The target is a type II toxin-antitoxin system VapC family toxin.

Target sequence: MKLLFDSHVILWTVYEPERLSPLVTELVTDEANELYVSLATVWELGNKAVVHRLPLAGSSVERMIERIEQLGVIFLPITRSEILASINLPHHHADPFDRVLIAQAQAHQLHLLTKDAHIARYDVPILWQ

Starting nanobody sequence: QVQLQESGGGLEQPGGSLRLSCATSGVKYEINLMGWYRQAPGKQRELVATFIREKKKLYADFVEGRFTISRDNAKNTVYLQMNGLRPEDTAVYYCHAGEKGESPNSRVNYWGQGTQVTVSS

This is the structural model for those sequences.
């Protein structure tokens, strides 16, 4: 499968993998799956680290990126068409970072790893348990 | 039930070395997480190093290349080679295993009793 991380799931994976759900643990540890992280997620987490609302366990943003790279993920750049698609999404979810993830998951046919129930209202496959 | 037994802790001088071992027994299903955490007094438990995929290793930033995680699947044992020890490495070190069950919703986390590592200042 092609799996796109949301911000919470990628942080648990690289800092607290023992906290992953059983399903997400199987998906992430299976070498047959392709792992994707959006640059929108990197930007979101970098901004949160700057304002100290979500500490990165004493790490810098650069060290966080290095840990994510250790997973062998594919980083997704954000395209103009994906930004426009995110703007045009139905108004079920207001968070602009999550709206970009939804648009990218649709455009690239990715399964979104998220526990956010609001994302279930969009036409995107969601994996969580 | 999975049982984890740590060994190899002790008192060391700064710059010294220790090798921690964790023997695993009682595995009924598959272990898909296996690694080391540490906890200093008054601090939260933190990841030191783990296997997350069959070949992929994650190290905490404070490791800075000084520690190496390895495993011997024939002995069901995971190791942590600790070199260049510093006083801030003083903590109880715990072995961790995540065993998946028959279904994706039945994973259990197991922890060893811990082994004390003390690096004198």
């Amino acid at each position: 499968m092609k799996l796109l991380f949301d911000s919470h799931v990628i942080l648990w994976t690289v800092y607290e993998p023992e906290r992953l759900s059983p399903l997400v643990t199987e998906l992430v540890t299976d070498e047959a799956n392709e792992l994707y992280v959006s640059l929108a997620t990197v930007w979101e987490l970098g901004n949160k680290a700057v304002v100290h609302r979500l500490p990165l366990a004493g790490s810098s943003v650069e060290r966080m990126i290095e840990r994510i790279e250790q997973l062998g993920v594919i980083f997704l750049p954000i395209t103009r068409s994906e930004i426009l698609a995110s703007i045009n999404l139905p108004h079920h979810h207001a968070d602009p970072f999550d709206r970009v993830l939804i648009a990218q998951a649709q455009a690239h046919q990715l399964h979104l790893l998220t526990k956010d129930a609001h994302i279930a209202r969009y036409d995107v496959p969601i994996l969580w348990q | 039930q999975v049982q984890l037994q740590e060994s190899g802790g002790g008192l060391e001088q700064p710059g010294g070395s220790l090798r921690l071992s964790c023997a695993t027994s009682g595995v009924k299903y598959e272990i898909n997480l296996m690694g080391w955490y540490r906890q200093a007094p008054g601090k939260q438990r933190e990841l030191v190093a783990t296997f997350i995929r069959e070949k992929k290793k994650l190290y905490a930033d404070f490791v800075e290349g000084r520690f190496t995680i390895s495993r011997d699947n024939a002995k069901n044992t995971v190791y942590l080679q600790m070199n260049g020890l510093r006083p801030e490495d003083t903590a109880v070190y715990y072995c961790h295993a995540g065993e998946k069950g028959e279904s994706p919703n039945s994973r259990v986390n197991y922890w060893g009793q811990g082994t004390q590592v003390t690096v004198s200042s």

All structures and effects on binding described here are computed rather than measured, and may be mistaken.

## Mutant 1

Together, the nanobody edits Leu33Val, Lys100Ser and Arg107Lys are expected to hurt badly, so the starting design remains the reference. In that design, Leu33 rests on target Pro17 and Thr25, Lys100 forms a salt bridge with target Glu26, and Arg107 hydrogen-bonds to target Thr25 and the backbone of Glu18 and Leu20. Shorter side chains and the loss of arginine's branched hydrogen-bond donor could weaken these interactions, but the mutant cannot be placed reliably on the target.

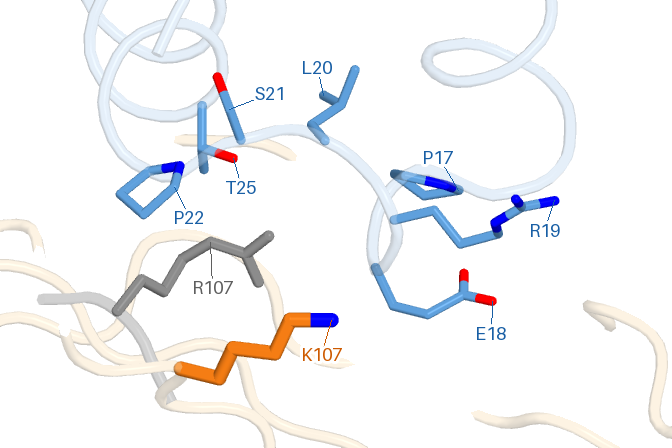
Arg107Lys is overlaid on the reference pose, with the old side chain gray, the new one orange and target residues, including Glu18, Leu20 and Thr25, blue. Throughout, dashed lines are the polar contacts of just the one model drawn; the text counts only contacts that most of the models share.

## Mutant 2

Leu33Tyr, Arg53Ser and Pro104Val are expected to hurt severely. In the reference, CDR2 residue Arg53 hydrogen-bonds to the target backbone at Val28, Asp30 and Asn33, while the backbone of CDR3 residue Pro104 bonds to that of target Leu23. Serine lacks arginine's reach, and tyrosine may crowd the space beside target Pro17. With no dependable model of the new complex, both explanations are tentative.

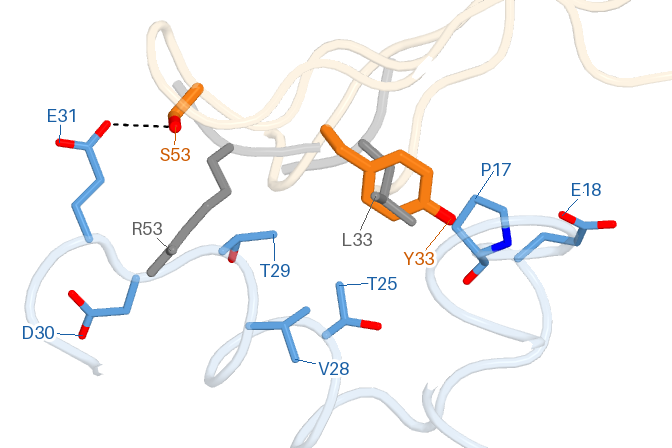
Arg53Ser and Leu33Tyr are shown with target Pro17, Thr25, Val28, Thr29 and Asp30.

## Mutant 3

Combining Tyr59Asn, Asn105Tyr and Asn109Asp is expected to make little difference, and the reference stands. Binder position 59 keeps its hydrogen bond to target Arg67, which uses the binder's backbone. Tyr105 trades a hydrogen bond to target Gln129 for packing against Leu23 and Gln129. Asp109, lacking an amide donor, loses the bond to the target Glu18 backbone, and some packing disappears elsewhere. The gains and losses may cancel.

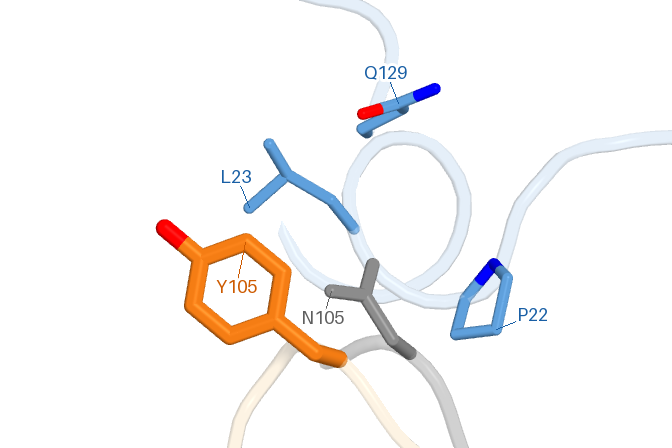
Asn105Tyr appears beside target Pro22, Leu23 and Gln129.

## Mutant 4

Asn32Phe, Arg53Trp and Lys57Arg are expected to hurt greatly. In the reference, Asn32 lies against target Thr29, and Lys57 only grazes target Gln70. Tryptophan is unlikely to reproduce the hydrogen bonds of Arg53, making it a plausible cause, although the edits are not separated and the new contacts are uncertain.

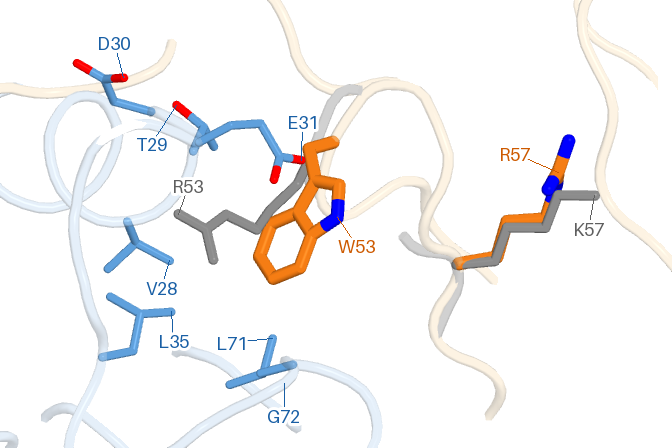
Arg53Trp and Lys57Arg are overlaid on the reference pose near target Val28, Asp30, Glu31 and Leu71.

## Mutant 5

On its own, Lys100Glu is expected to hurt sharply. The edit reverses the charge of the CDR3 side chain paired with target Glu26, and no reliable binding arrangement emerges. The likely reason is that an attraction becomes a repulsion between carboxylates.

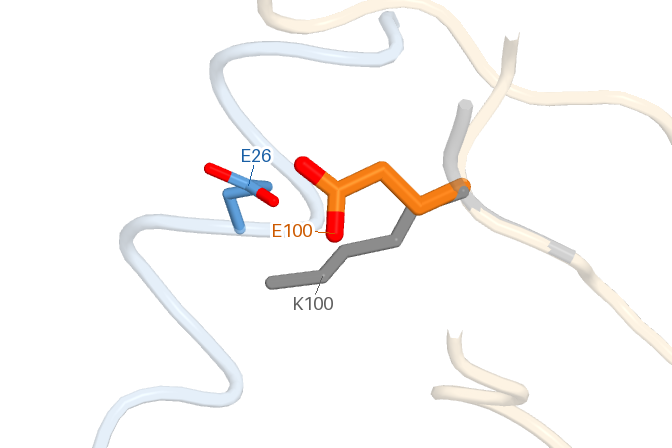
Lys100Glu is overlaid on the reference pose beside target Glu26.

## Mutant 6

The pair Tyr59Arg and Pro104Ile is expected to hurt. Both original residues bond through their backbones, to target Arg67 and Leu23 respectively. Arginine may bring unwelcome positive charge toward target Arg67, and removing proline may loosen CDR3, but the mutant's placement is too uncertain to distinguish these possibilities.

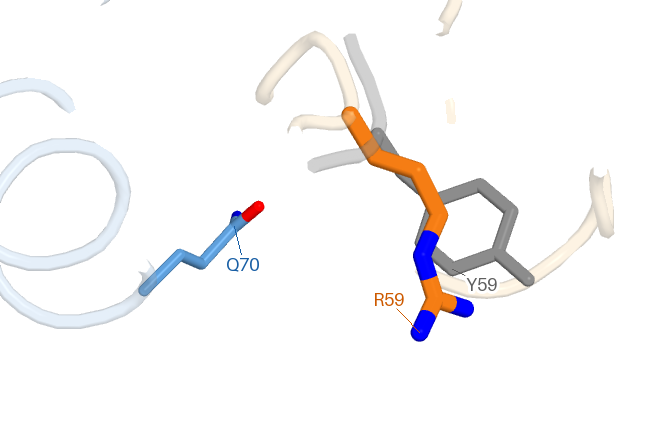
Tyr59Arg is shown with target Gln70.

## Mutant 7

Gly98Tyr is expected to help, and this mutant becomes the reference. Glycine at this CDR3 position makes no lasting contact, whereas tyrosine lies against Thr25 on a target helix. Nearby, binder Asn32 gains packing on target Thr25 and a hydrogen bond to Thr29, and framework residue Leu47 meets target Pro17. Some contacts are lost, including that between binder Leu33 and target Thr25. The ring probably fills unused space, and replacing a flexible glycine may also steady the loop.

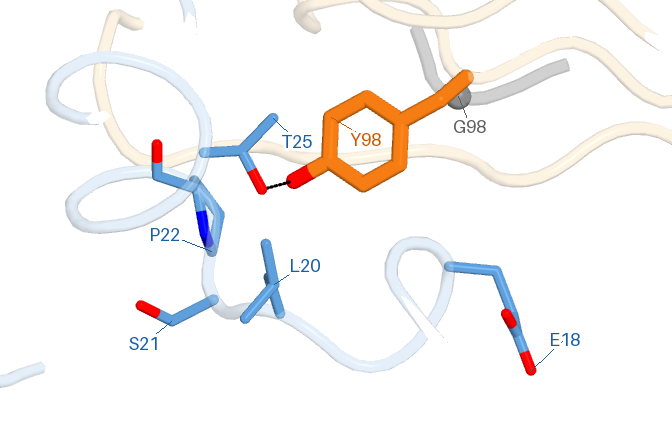
Gly98Tyr appears with target Glu18, Leu20, Pro22 and Thr25.

## Mutant 8

As a group, Lys56Glu, Tyr59Asn and Asn109Arg are expected to help, and all carry into the new reference. Where Asn109 bonds only to the target Glu18 backbone, Arg109 reaches the backbone of target Pro17, Glu18 and Leu20 and also bonds to Thr25. A long side chain rich in donors suits such exposed carbonyl oxygens.

Asn59 preserves the backbone bonds to target Arg67 and Gln70. Glu56 still touches target Leu71, but loses lysine's hydrogen bond there and sits near the like charge of target Glu31. Arg109 offers the most visible gain in contacts, though its share of the benefit is not isolated.

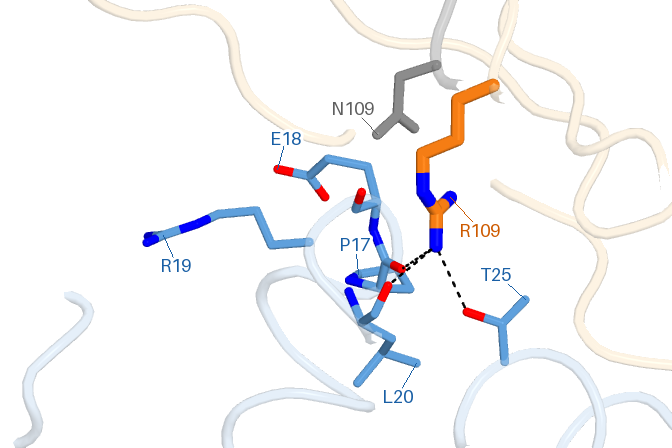
Asn109Arg is shown with target Pro17, Glu18, Leu20 and Thr25.

## Mutant 9

The single edit Lys55Asp is expected to hurt badly. Lys55 has no stable contact with the target, and the mutant has no trustworthy placement, so contacts do not explain the result. One possibility is that an aspartate between binder Glu54 and Glu56 makes CDR2 too negative near target Glu31.

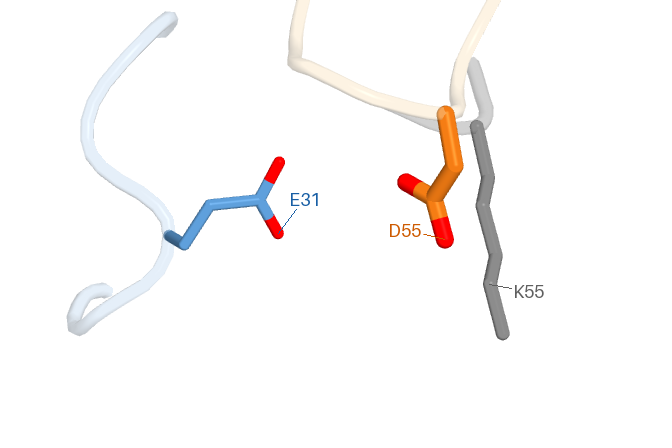
Lys55Asp is overlaid on the reference pose with target Glu31.

## Mutant 10

Glu54Arg with Glu56Arg is expected to hurt. Arg54 lies against target Glu31 but loses the backbone hydrogen bond that Glu54 makes to it. Arg56 removes a like-charge pairing, bonds to the target Leu71 backbone and reaches Gly72, while binder Arg53 gains hydrogen bonds. These mostly favorable-looking changes do not account for the outcome.

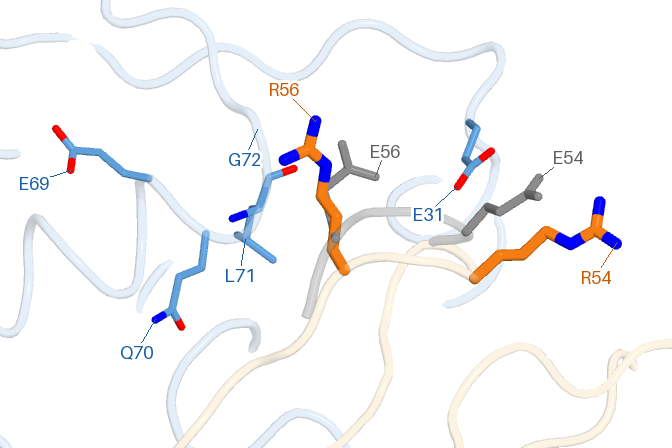
Glu54Arg and Glu56Arg appear with target Glu31, Leu71 and Gly72.

## Mutant 11

Asn59Tyr and Val108Gly together are expected to help, and both enter the reference. The restored Tyr59 keeps the backbone bond to target Gln70 but not the one to Arg67, and neither valine nor glycine at binder position 108 steadily touches the target. Elsewhere, Arg53 gains a bond to the target Leu71 backbone. Glycine might let CDR3 settle more comfortably, but the contacts give no clear explanation and neither edit can take sole credit.

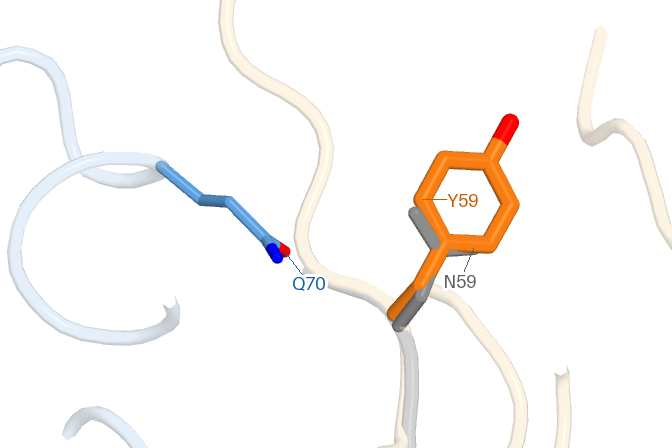
Asn59Tyr is shown beside target Gln70.

## Mutant 12

Pairing Glu56Arg with Arg109Gln is expected to hurt. Glutamine retains the packing and backbone bond at target Glu18 but loses the bonds to Leu20 and Thr25, consistent with its shorter reach. Arg56 adds a bond to target Leu71 and contact with Gly72, while Arg53 loses its own bond to Leu71. Either edit could contribute.

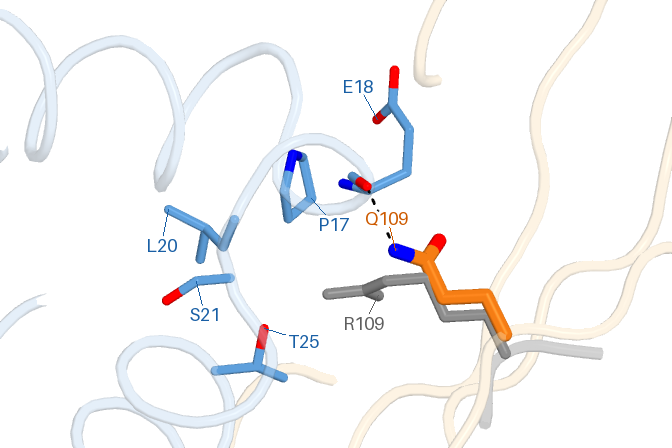
Arg109Gln appears with target Glu18, Leu20 and Thr25.

## Mutant 13

Arg53Gly alone is expected to hurt severely. In the reference, Arg53 lies across target Thr29, Glu31 and Leu35 and bonds to the backbone of Asn33 and Leu71. Glycine removes the entire side chain, and the complex is no longer modelled with confidence. This suggests that Arg53 anchors CDR2, in agreement with the mutants carrying serine or tryptophan there.

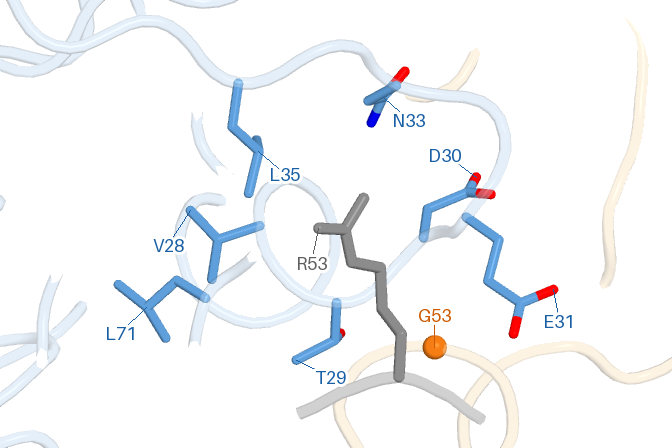
Arg53Gly is shown with target Thr29, Glu31, Asn33, Leu35 and Leu71.

## Mutant 14

By itself, Glu56Arg is expected to hurt. Arginine keeps the contact with target Leu71, adds Gly72 and relieves the like-charge pairing with Glu31. Binder Arg53 gains a salt bridge to target Glu31 and bonds to Val28 and Asp30 but releases Leu71, and binder Leu58 loses contact with target Arg67. This rearrangement may be costly, though the contacts leave the cause unclear. The edit could be enough to explain the declines in mutants 10 and 12.

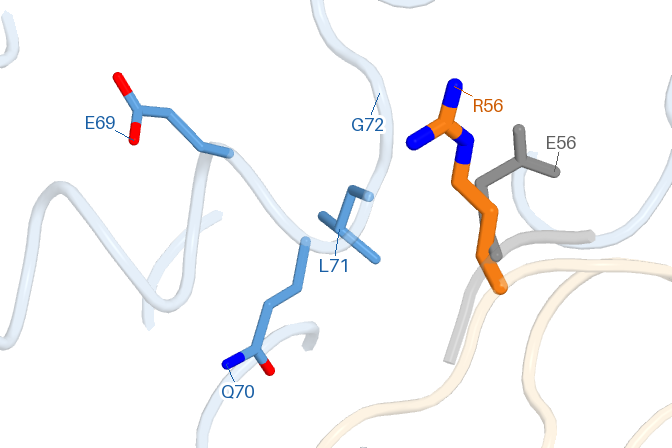
Glu56Arg appears beside target Glu69, Gln70, Leu71 and Gly72.

## Mutant 15

Leu33His, Tyr59Leu and Tyr98Phe are expected to hurt greatly. In the reference, Tyr98 rests on target Pro22, Thr25 and Glu26 and hydrogen-bonds to Glu26. Phe98 lacks the hydroxyl and holds none of these contacts. Binder position 33 moves from target Pro17 to Thr29, and position 59 leaves target Gln70 to brush Pro17. Such changes of partner suggest that the whole nanobody shifts, with no single edit identifiable as the cause.

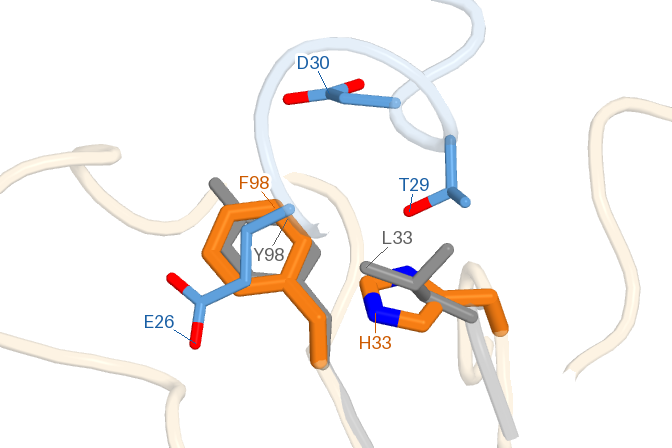
Leu33His and Tyr98Phe are shown near target Glu26, Thr29 and Asp30, with the reference binder overlaid on the mutant's pose.

## Mutant 16

Lys55Asp, now made in the reference containing Tyr59 and Gly108, is again expected to hurt badly. Lys55 still has no steady contact to lose, and the mutant again lacks a reliable placement. An indirect effect on CDR2 charge or shape is plausible.

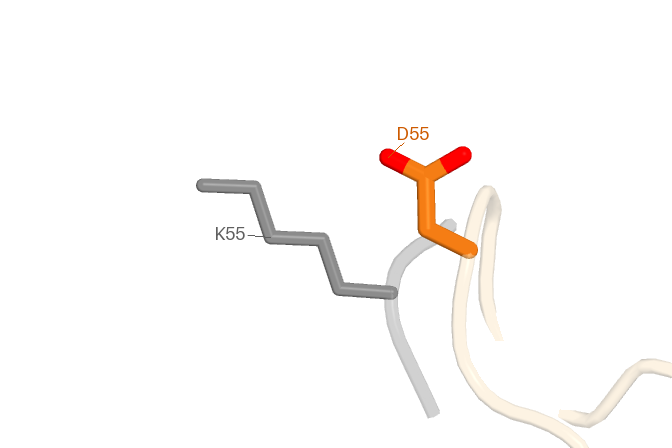
Lys55Asp is shown with no target residue close enough to be drawn.

## Mutant 17

In combination, Lys55Asp, Glu56Arg and Arg109Gln are expected to hurt. Asp55 makes no lasting contact, Arg56 touches target Leu71 and Gly72, and Gln109 gives up the bonds to target Leu20 and Thr25. Binder Tyr59 also loses its bond to target Gln70. The decline is smaller than with Lys55Asp alone, perhaps because the neighboring arginine offsets the added negative charge.

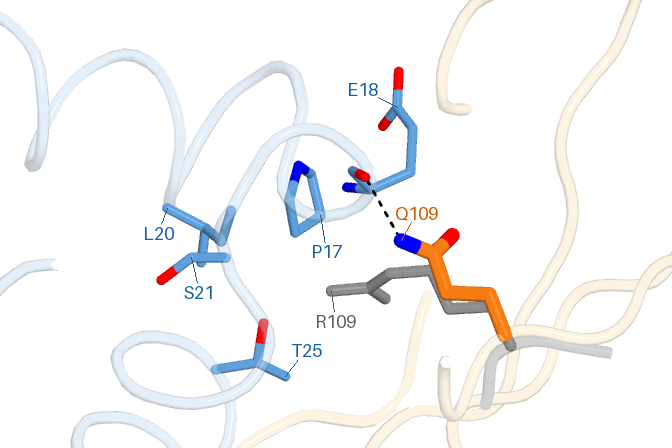
Arg109Gln is shown with target Pro17, Glu18, Leu20 and Thr25.

## Mutant 18

Ile52Met, His96Arg and Lys100Tyr are expected to hurt severely, leaving the reference unchanged. The original residues lie against target Leu71, Glu18 and Glu26 respectively. Longer side chains may fit poorly at binder positions 52 and 96, and tyrosine removes a positive charge beside target Glu26. No dependable complex is available to test these ideas.

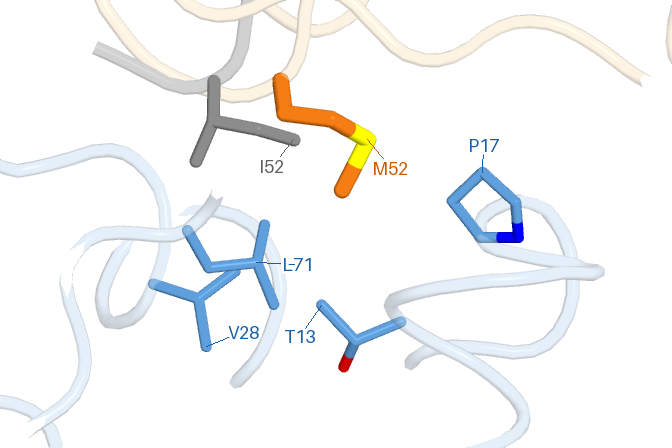
Ile52Met appears with target Thr13, Pro17, Val28 and Leu71.

## The resulting design

Mutant 11 is the best design overall and is predicted to bind far better than the start. It carries Lys56Glu, Gly98Tyr, Val108Gly and Asn109Arg, with position 59 back at its original tyrosine.

Final sequence: QVQLQESGGGLEQPGGSLRLSCATSGVKYEINLMGWYRQAPGKQRELVATFIREKEKLYADFVEGRFTISRDNAKNTVYLQMNGLRPEDTAVYYCHAYEKGESPNSRGRYWGQGTQVTVSS

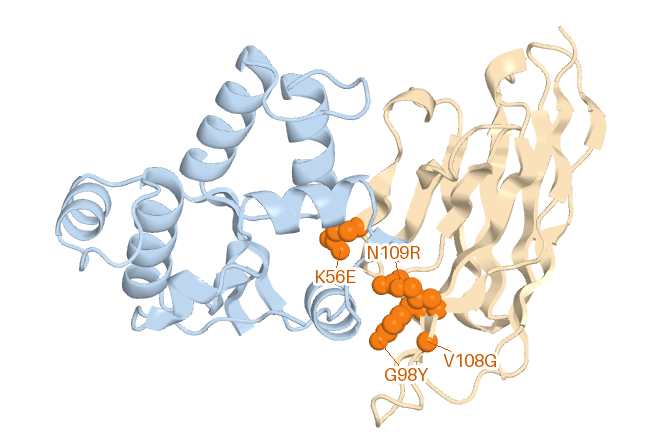
The whole final complex is shown with the target pale blue, the binder pale orange and the side chains that differ from the start as orange spheres.

The predictions favor long hydrogen-bond donors facing the target's exposed backbone. Binder Arg53, which reaches target Asn33 and Leu71, has the firmest support. Arg109 plays a similar role at target Glu18 and Leu20, although it is never edited alone. Along the helix bearing target Thr25 and Glu26, they favor tyrosine at binder position 98 and positive side chains at 100 and 107, with Arg107 forming the salt bridge to Glu26 in the final model.

Around these anchors, the favored design keeps nonpolar side chains: Leu33 and Leu47 on target Pro17, Ile52 on target Leu71, and Leu58 on target Val14. Binder Tyr37, His96 and Trp111 surround target Glu18, and framework residue Asp61 pairs with target Arg67. These roles rest on modelled contacts rather than on isolated edits.

The predictions argue against removing Arg53, placing an acidic residue at binder position 55 or 100, or exchanging Glu56 for arginine, however attractive that charge swap looks near target Glu31. They favor keeping Lys55 and Glu56 side by side, and judging the charge of CDR2 as a whole, including residues that make no steady contact with the target.